# Mutating a minibinder against a bacterial gamma-glutamylcyclotransferase

The target is a bacterial glutathione-specific gamma-glutamylcyclotransferase, an enzyme that breaks down glutathione. The site is a patch of strands and loops where arginines surround histidines, glycines and a tyrosine.

Target sequence: MSGRGDTPPDRASGPLVLDRETLAAGDFRRRLRAVAAGVELWSEERIRRSLSETLAARPEPGGDVWLFAYGSLIWNPIIRFSERRIALLRGYHRRFCLRTVLGRGCRERPGLMLGLDHGGSCRGVAFRLPAAIAEPELLLVWRREMVAGAYRPRWLRARTAEGPLTVLAFTIERRHERYCRDLAEEERVAMLATASGALGRAADYLFDTARHLAELGIPDHHLERLCEAVRAYQERLRDGPNADRR

Starting binder, 69 residues: MKDYGLKDLEDYEKFLRSLPPDEDVEDFLSYVRNFWEDDKPETEEELEAFRKEVDKWLEEFLKEYEEKR

In silico complex, binder last:
């Protein structure tokens, strides 16, 4: 499946940088394929079709697009935007519910990614994309978010201090083979505490997300408790079999 | 967790529509519809799983809804 005649790649030798240049060139998908043999990835054509179908289903024609961010897009948005607002999305909550061997995990130690799962509420950030640039900017988001087909882009109503907005949100695809409906909390902590991949450690993804939410004044107390549990787990790993280390 | 005796999407919609109009009620209704569409429960086991999950969130919703009235 290599499109460039390269030798079969080993595991990624260094961190994959997730930025506009990599996403614009379309190299992100190729690099993920190199580290995650056996994982079905969407083609560029499928990604573009999904974006087109989502835009065609937009409930309000034209105008600026508001993108709802609940995870790493908050602190690494990669897009150009004119404005951002704190937004409340009811009916979905932020949850580590997607098993991954792409980026924040590997085949030997799968990690977890955030998704918006049904129920509850979620405070995040709505980024305003001007209409004139919305589609090309959203293509970068699709290349980043839809590469494994694990999310469902949808138009939802969110609330802000300035009133309601229609936002584009990537909710979890519950039928995806890697969706974890019933993962025990101890197992979730262990996966986050130990998994690492081409984008880095799963624990750092958790810690960075929780920290940025707190800095924005919208702390997620579930994530904060999860951070505490993950740190405690990591301390036990350092101390567990070798009590003399102290 | 409370059992509300609601069996399927139509029952939940009817129940929620019987409450005084409120943006929070509309948001919860949208959640139930999206959940139904995503999981498309067909077997009795799937319907029971759907009801248990929705009833969990409905209980929390009604508690907050009644406290704000």
């Amino acid at each position: 499946m290599s499109g460039r005649g390269d030798t079969p790649p080993d595991r990624a030798s260094g961190p994959l940088v997730l930025d506009r240049e990599t996403l614009a060139a379309g190299d992100f998908r190729r690099r993920l394929r190199a580290v995650a043999a056996g994982v079905e990835l969407w083609s560029e054509e499928r990604i573009r079709r999904s974006l087109s179908e989502t835009l065609a289903a937009r409930p309000e024609p034209g105008g600026d697009v508001w993108l709802f961010a609940y995870g790493s897009l908050i602190w690494n948005p990669i897009i150009r935007f004119s404005e951002r607002r704190i937004a409340l999305l009811r009916g979905y909550h932020r949850r580590f519910c997607l098993r991954t061997v792409l980026g924040r995990g590997c085949r030997e130690r799968p990690g977890l990614m955030l998704g918006l799962d049904h129920g509850g509420s979620c405070r995040g950030v709505a980024f305003r994309l001007p209409a004139a640039i919305a589609e090309p900017e959203l293509l970068l988001v699709w290349r980043r978010e839809m590469v494994a087909g694990a999310y469902r882009p949808r138009w939802l109503r969110a609330r802000t201090a300035e009133g309601p907005l229609t936002v584009l949100a990537f909710t979890i695809e519950r039928r995806h083979e890697r969706y974890c409906r019933d993962l025990a909390e101890e197992e979730r902590v262990a996966m986050l505490a130990t998994a690492s991949g081409a984008l880095g450690r799963a624990a750092d993804y958790l810690f960075d997300t929780a920290r940025h939410l707190a800095e924005l004044g919208i702390p997620d107390h579930h994530l904060e408790r999860l951070c505490e549990a993950v740190r405690a787990y990591q301390e036990r790993l350092r101390d567990g079999p070798n009590a003399d280390r102290r | 967790m409370k059992d509300y005796g609601l069996k399927d999407l139509e029952d939940y919609e009817k129940f929620l529509r019987s409450l005084p109009p409120d943006e929070d009620v509309e948001d919860f209704l949208s959640y139930v519809r999206n959940f139904w569409e995503d999981d498309k429960p067909e077997t009795e086991e799937e319907l029971e799983a759907f009801r248990k999950e929705v009833d969990k969130w409905l209980e929390e919703f009604l508690k907050e809804y009644e406290e704000k009235r």

Every structure and outcome here is computed, and none has been tested experimentally. Each trial mutates the parent, the best binder so far.

## Trial 1: E37→Y, D38→E, K40→M

What happens when three charged residues change around the end of helix 2?

Result: Predicted affinity falls sharply. The parent's D38 forms salt bridges with target R152 and R154 and hydrogen bonds with target H118 and R175. Lengthening it may upset this network, but the variant has no reliable pose, and any of the mutations could be responsible.

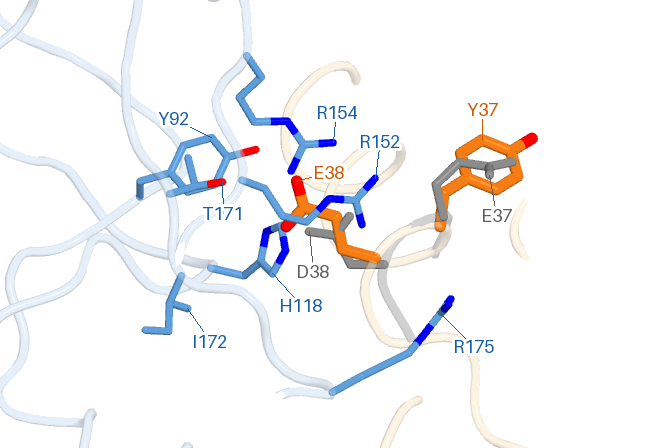
D38→E and E37→Y overlaid on the parent's pose, with old side chains gray, new ones orange and target residues, including R152, R154 and R175, blue. Dashes in these pictures mark polar contacts in a single prediction; a bond that most other predictions lack is treated as absent in the text.

## Trial 2: E23→W, D24→Q, D38→Q

What if three acids in helix 2 become neutral?

Result: The calculation strongly disfavors the set. The original acids pair with target R90, R152, R154 and R159. Removing their charges plausibly explains why the variant cannot be placed confidently.

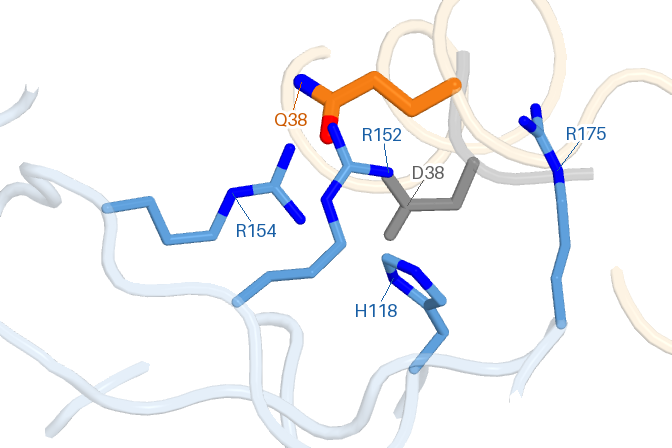
D38→Q overlaid on the parent's pose near target H118, R152, R154 and R175.

## Trial 3: D24→W

How does tryptophan fare early in helix 2?

Result: It is predicted to be very harmful. D24 bridges target R90 and R159, whereas the variant's pose is uncertain. Tryptophan's bulky double ring may fit poorly here.

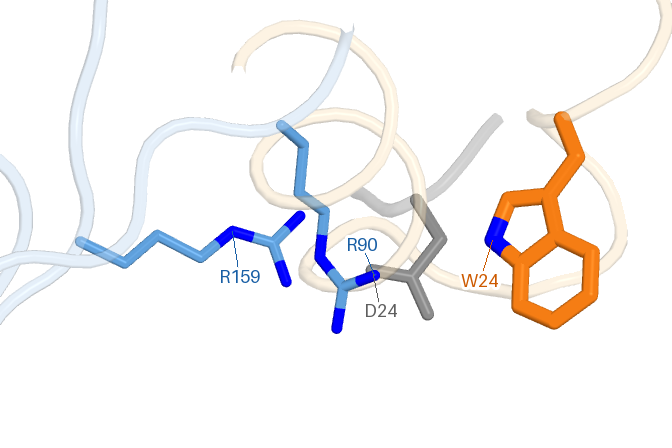
D24→W overlaid on the parent's pose beside target R90 and R159.

## Trial 4: N34→S

What does a shorter polar side chain do at this helix 2 position?

Result: Serine is expected to hurt badly. N34 hydrogen-bonds to target Y92 and rests against target R154. Serine may not reach them, though there is no dependable pose to check.

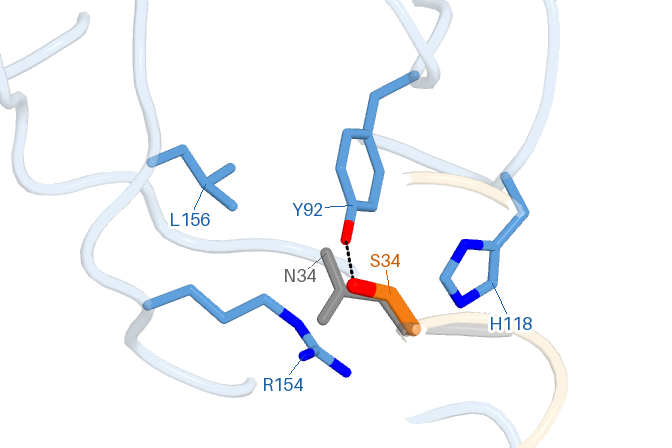
N34→S near target Y92, H118, R154 and L156.

## Trial 5: F35→D

What if an acid replaces a ring in helix 2?

Result: The swap is predicted to be harmless, and the parent stays. F35 lies against target H118 and R174. Aspartate still touches the histidine and forms a salt bridge with the arginine, perhaps offsetting lost packing.

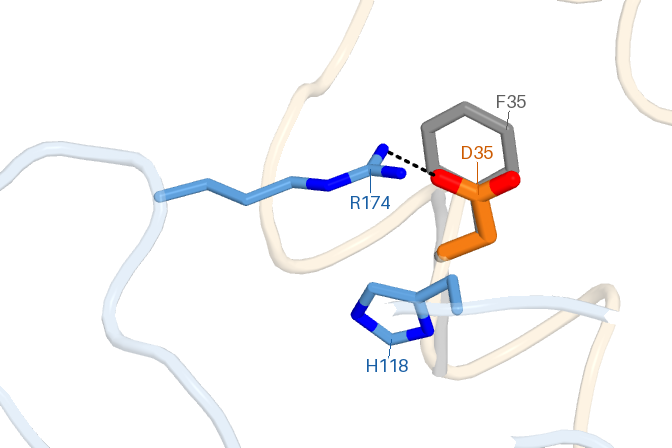
F35→D beside target H118 and R174.

## Trial 6: E53→D

Does the length of this helix 3 acid matter?

Result: Predicted affinity falls. E53 pairs with target R174 and R181. Aspartate, one carbon shorter, may hold them less comfortably, but the variant's placement is unresolved.

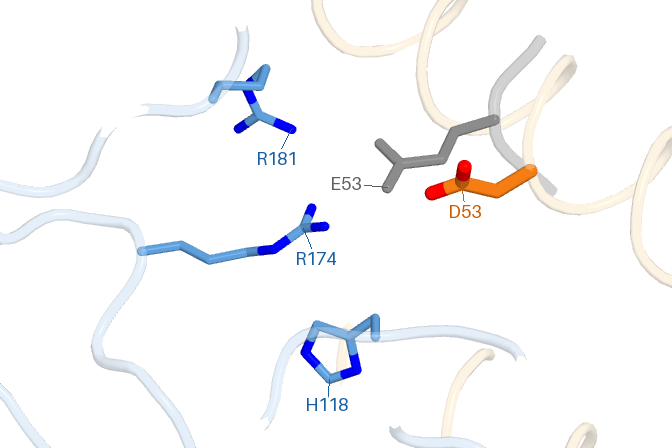
E53→D overlaid on the parent's pose near target H118, R174 and R181.

## Trial 7: E37→N

How does a small amide fare late in helix 2?

Result: The calculation disfavors it, and no convincing pose emerges. E37 makes a backbone hydrogen bond to target R175, which asparagine could in principle keep, so the contacts leave this loss unexplained.

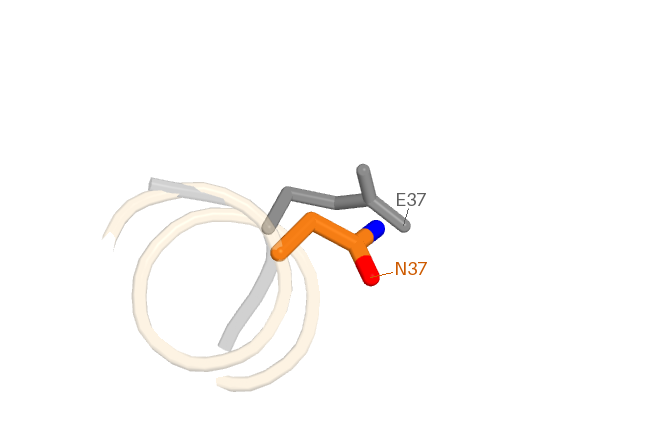
E37→N, with no target residue close enough to draw.

## Trial 8: N34→F

What about an aromatic ring at position 34?

Result: Predicted affinity drops steeply, and the pose becomes uncertain. Phenylalanine's side chain cannot hydrogen-bond to target Y92. Together with serine, this suggests that both size and polarity matter here.

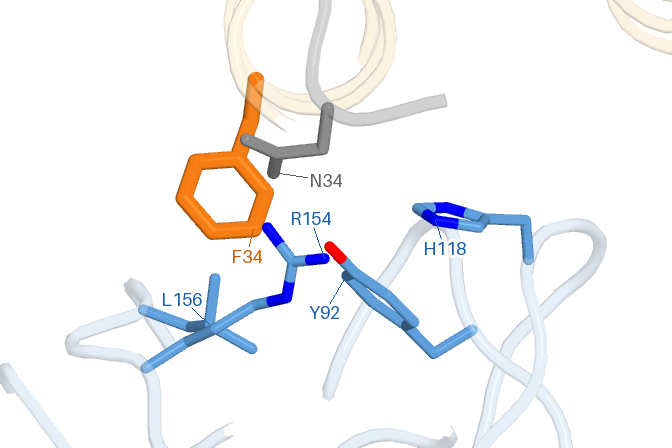
N34→F near target Y92, H118, R154 and L156.

## Trial 9: D24→Y, Y31→M, V32→L

What comes of placing tyrosine, methionine and leucine along helix 2?

Result: Predicted affinity rises greatly, and this variant becomes the parent. Y24 trades salt bridges for packing against target R90, which now pairs with binder E23. M31 keeps its predecessor's contacts with target G91 and H118 and touches Y92 instead of G119. Position 32 makes no lasting target contact before or after.

A ring can lie against arginine's flat end, and flexible methionine may suit the shallow surface near glycine. The gain comes despite lost polar contacts at binder D38 and D39, and no single mutation can take the credit.

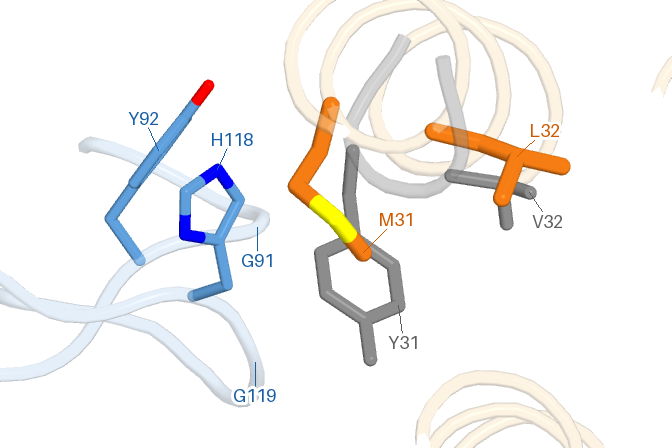
Y31→M and V32→L with target G91, Y92, H118 and G119.

## Trial 10: M31→I, D38→E, E53→Q

How do a branched side chain, a longer acid and an amide combine?

Result: They are expected to hurt severely, and the binder cannot be positioned reliably. Isoleucine may disturb packing at target Y92, E38 may overshoot target R152 and R154, and Q53 cannot form salt bridges. These effects cannot be separated.

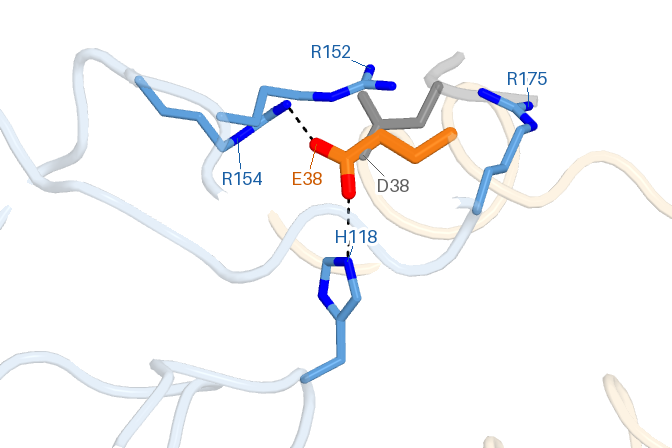
D38→E near target H118, R152, R154 and R175.

## Trial 11: F35→L

What if position 35 stays hydrophobic but shrinks?

Result: Leucine is predicted to be helpful and joins the parent. It keeps the packing against target H118 and R174 and adds a backbone hydrogen bond to that histidine. Binder D38 regains its hydrogen bond to target H118, and binder D39 its salt bridge to target R174. The smaller side chain may let the helix settle better.

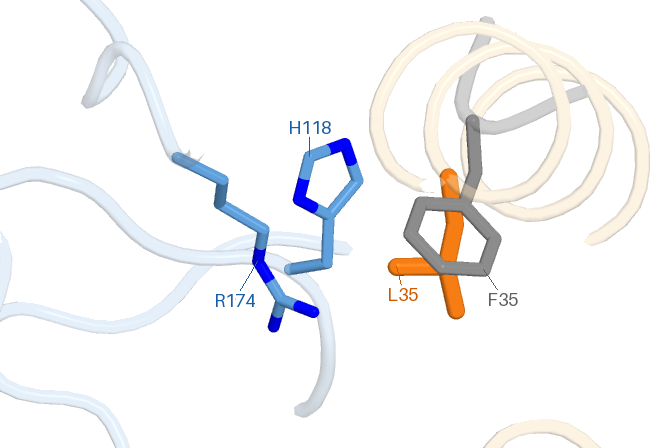
F35→L beside target H118 and R174.

## Trial 12: D39→E

Does a longer acid at the end of helix 2 change anything?

Result: Predicted affinity is about level, so D39 stays. Both acids pair with target R174 and R181, whose flexible side chains probably absorb the difference.

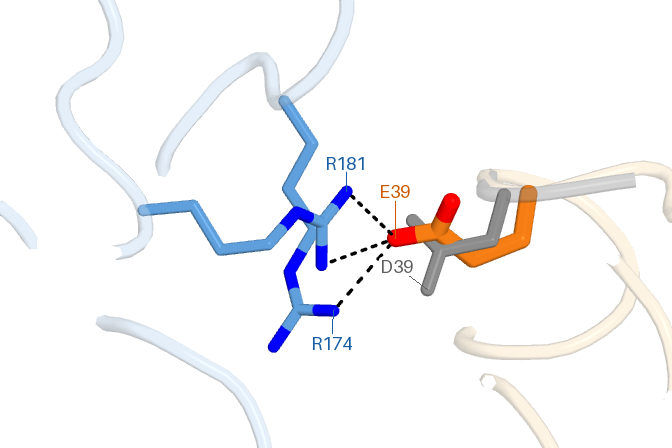
D39→E beside target R174 and R181.

## Trial 13: L35→F, E37→V, E53→R

What if phenylalanine returns alongside a valine and a charge reversal?

Result: The combination is predicted to be harmful. F35 retains leucine's contacts, and V37 makes a backbone hydrogen bond to target R175. However, R53 replaces salt bridges with a positive charge near target R174. Repulsion and the loss of leucine may both contribute.

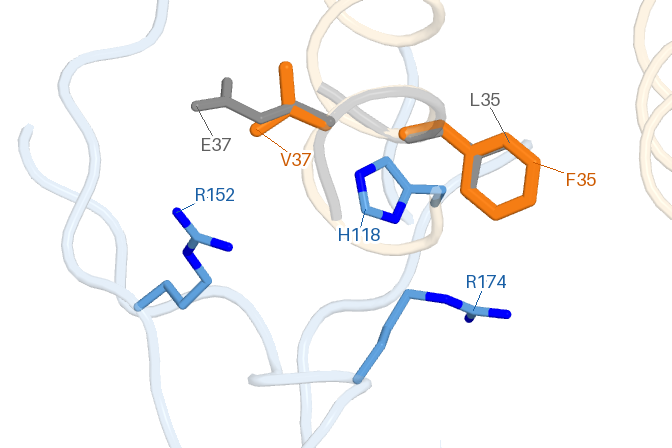
L35→F and E37→V with target H118, R152 and R174.

## Trial 14: E23→R, Y24→F, D39→S

What follows from changing both ends of helix 2?

Result: This set is heavily disfavored by the calculation. F24 still lies against target R90, but R23 loses the salt bridge to target R159, S39 has no stable partner, and the binder shifts. Weaker charge attraction is a likely cause.

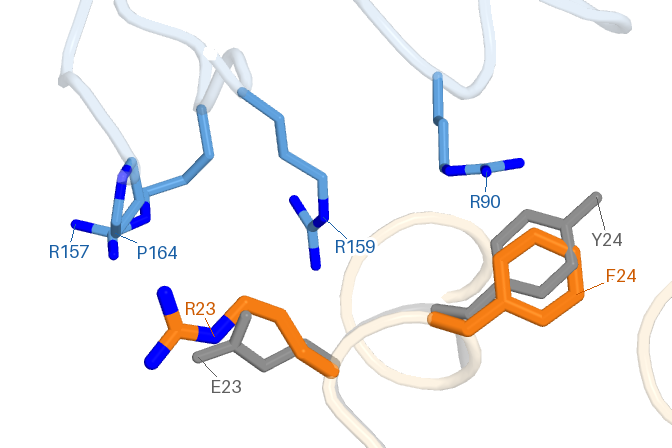
E23→R and Y24→F with target R90, R157, R159 and P164.

## Trial 15: E23→Q, D38→L, K40→Q

What if two acids and a loop lysine become neutral?

Result: Predicted affinity plunges, with no trustworthy pose. K40 only grazes target R175, so the likelier costs are the salt bridges from E23 to target R159 and from D38 to target R152 and R154.

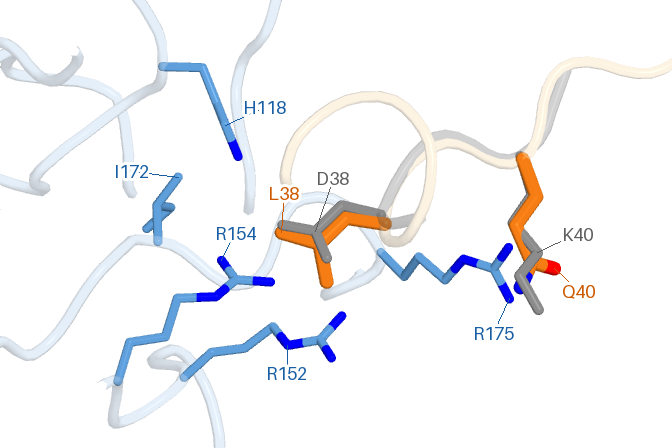
D38→L and K40→Q overlaid on the parent's pose near target H118, R152, R154 and R175.

## Trial 16: E53→D

How does the shorter acid fare in the current parent?

Result: Again it is expected to hurt. D53 still pairs with target R174 and R181, but binder L35 and D38 lose their hydrogen bonds to target H118. Maintaining the salt bridges with less reach may pull helix 2 out of place.

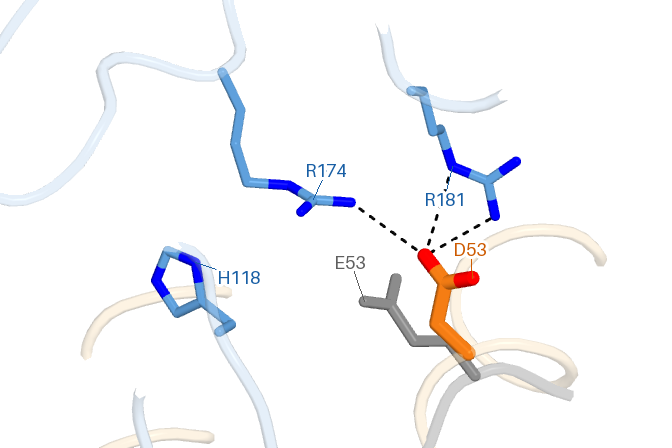
E53→D near target H118, R174 and R181.

## The final design: D24→Y, Y31→M, V32→L, F35→L

The best design comes from trial 11. Its interface is confidently modelled, and its predicted affinity is far above that of the starting binder.

Final sequence: MKDYGLKDLEDYEKFLRSLPPDEYVEDFLSMLRNLWEDDKPETEEELEAFRKEVDKWLEEFLKEYEEKR

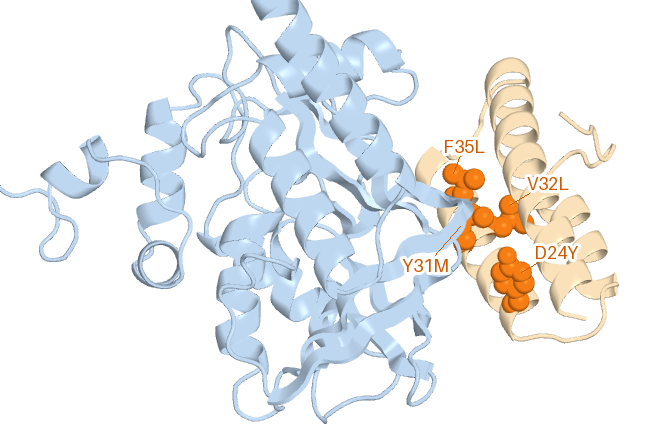
The final complex, with the target pale blue, the binder pale orange and the mutated side chains as orange spheres.

## What this target wants

The predictions favor acids facing the target's arginines, at binder positions 23, 27, 38, 39 and 53. Position 39 accepts either acid, while 53 prefers glutamate. Every variant replacing D38 fares much worse, although each carries other mutations too.

Among these acids, the favored design packs Y24 against target R90, M31 against target G91, Y92 and H118, and L35 against target H118 and R174. Of these, only leucine's benefit is isolated. N34 supplies an amide for target Y92, and W57 covers target H93, G119 and G120, though W57 and D27 are never varied.

The calculation argues against tryptophan at 24, serine or phenylalanine at 34, asparagine at 37, and combinations that strip away several interface acids or point positive charges toward the target's arginines.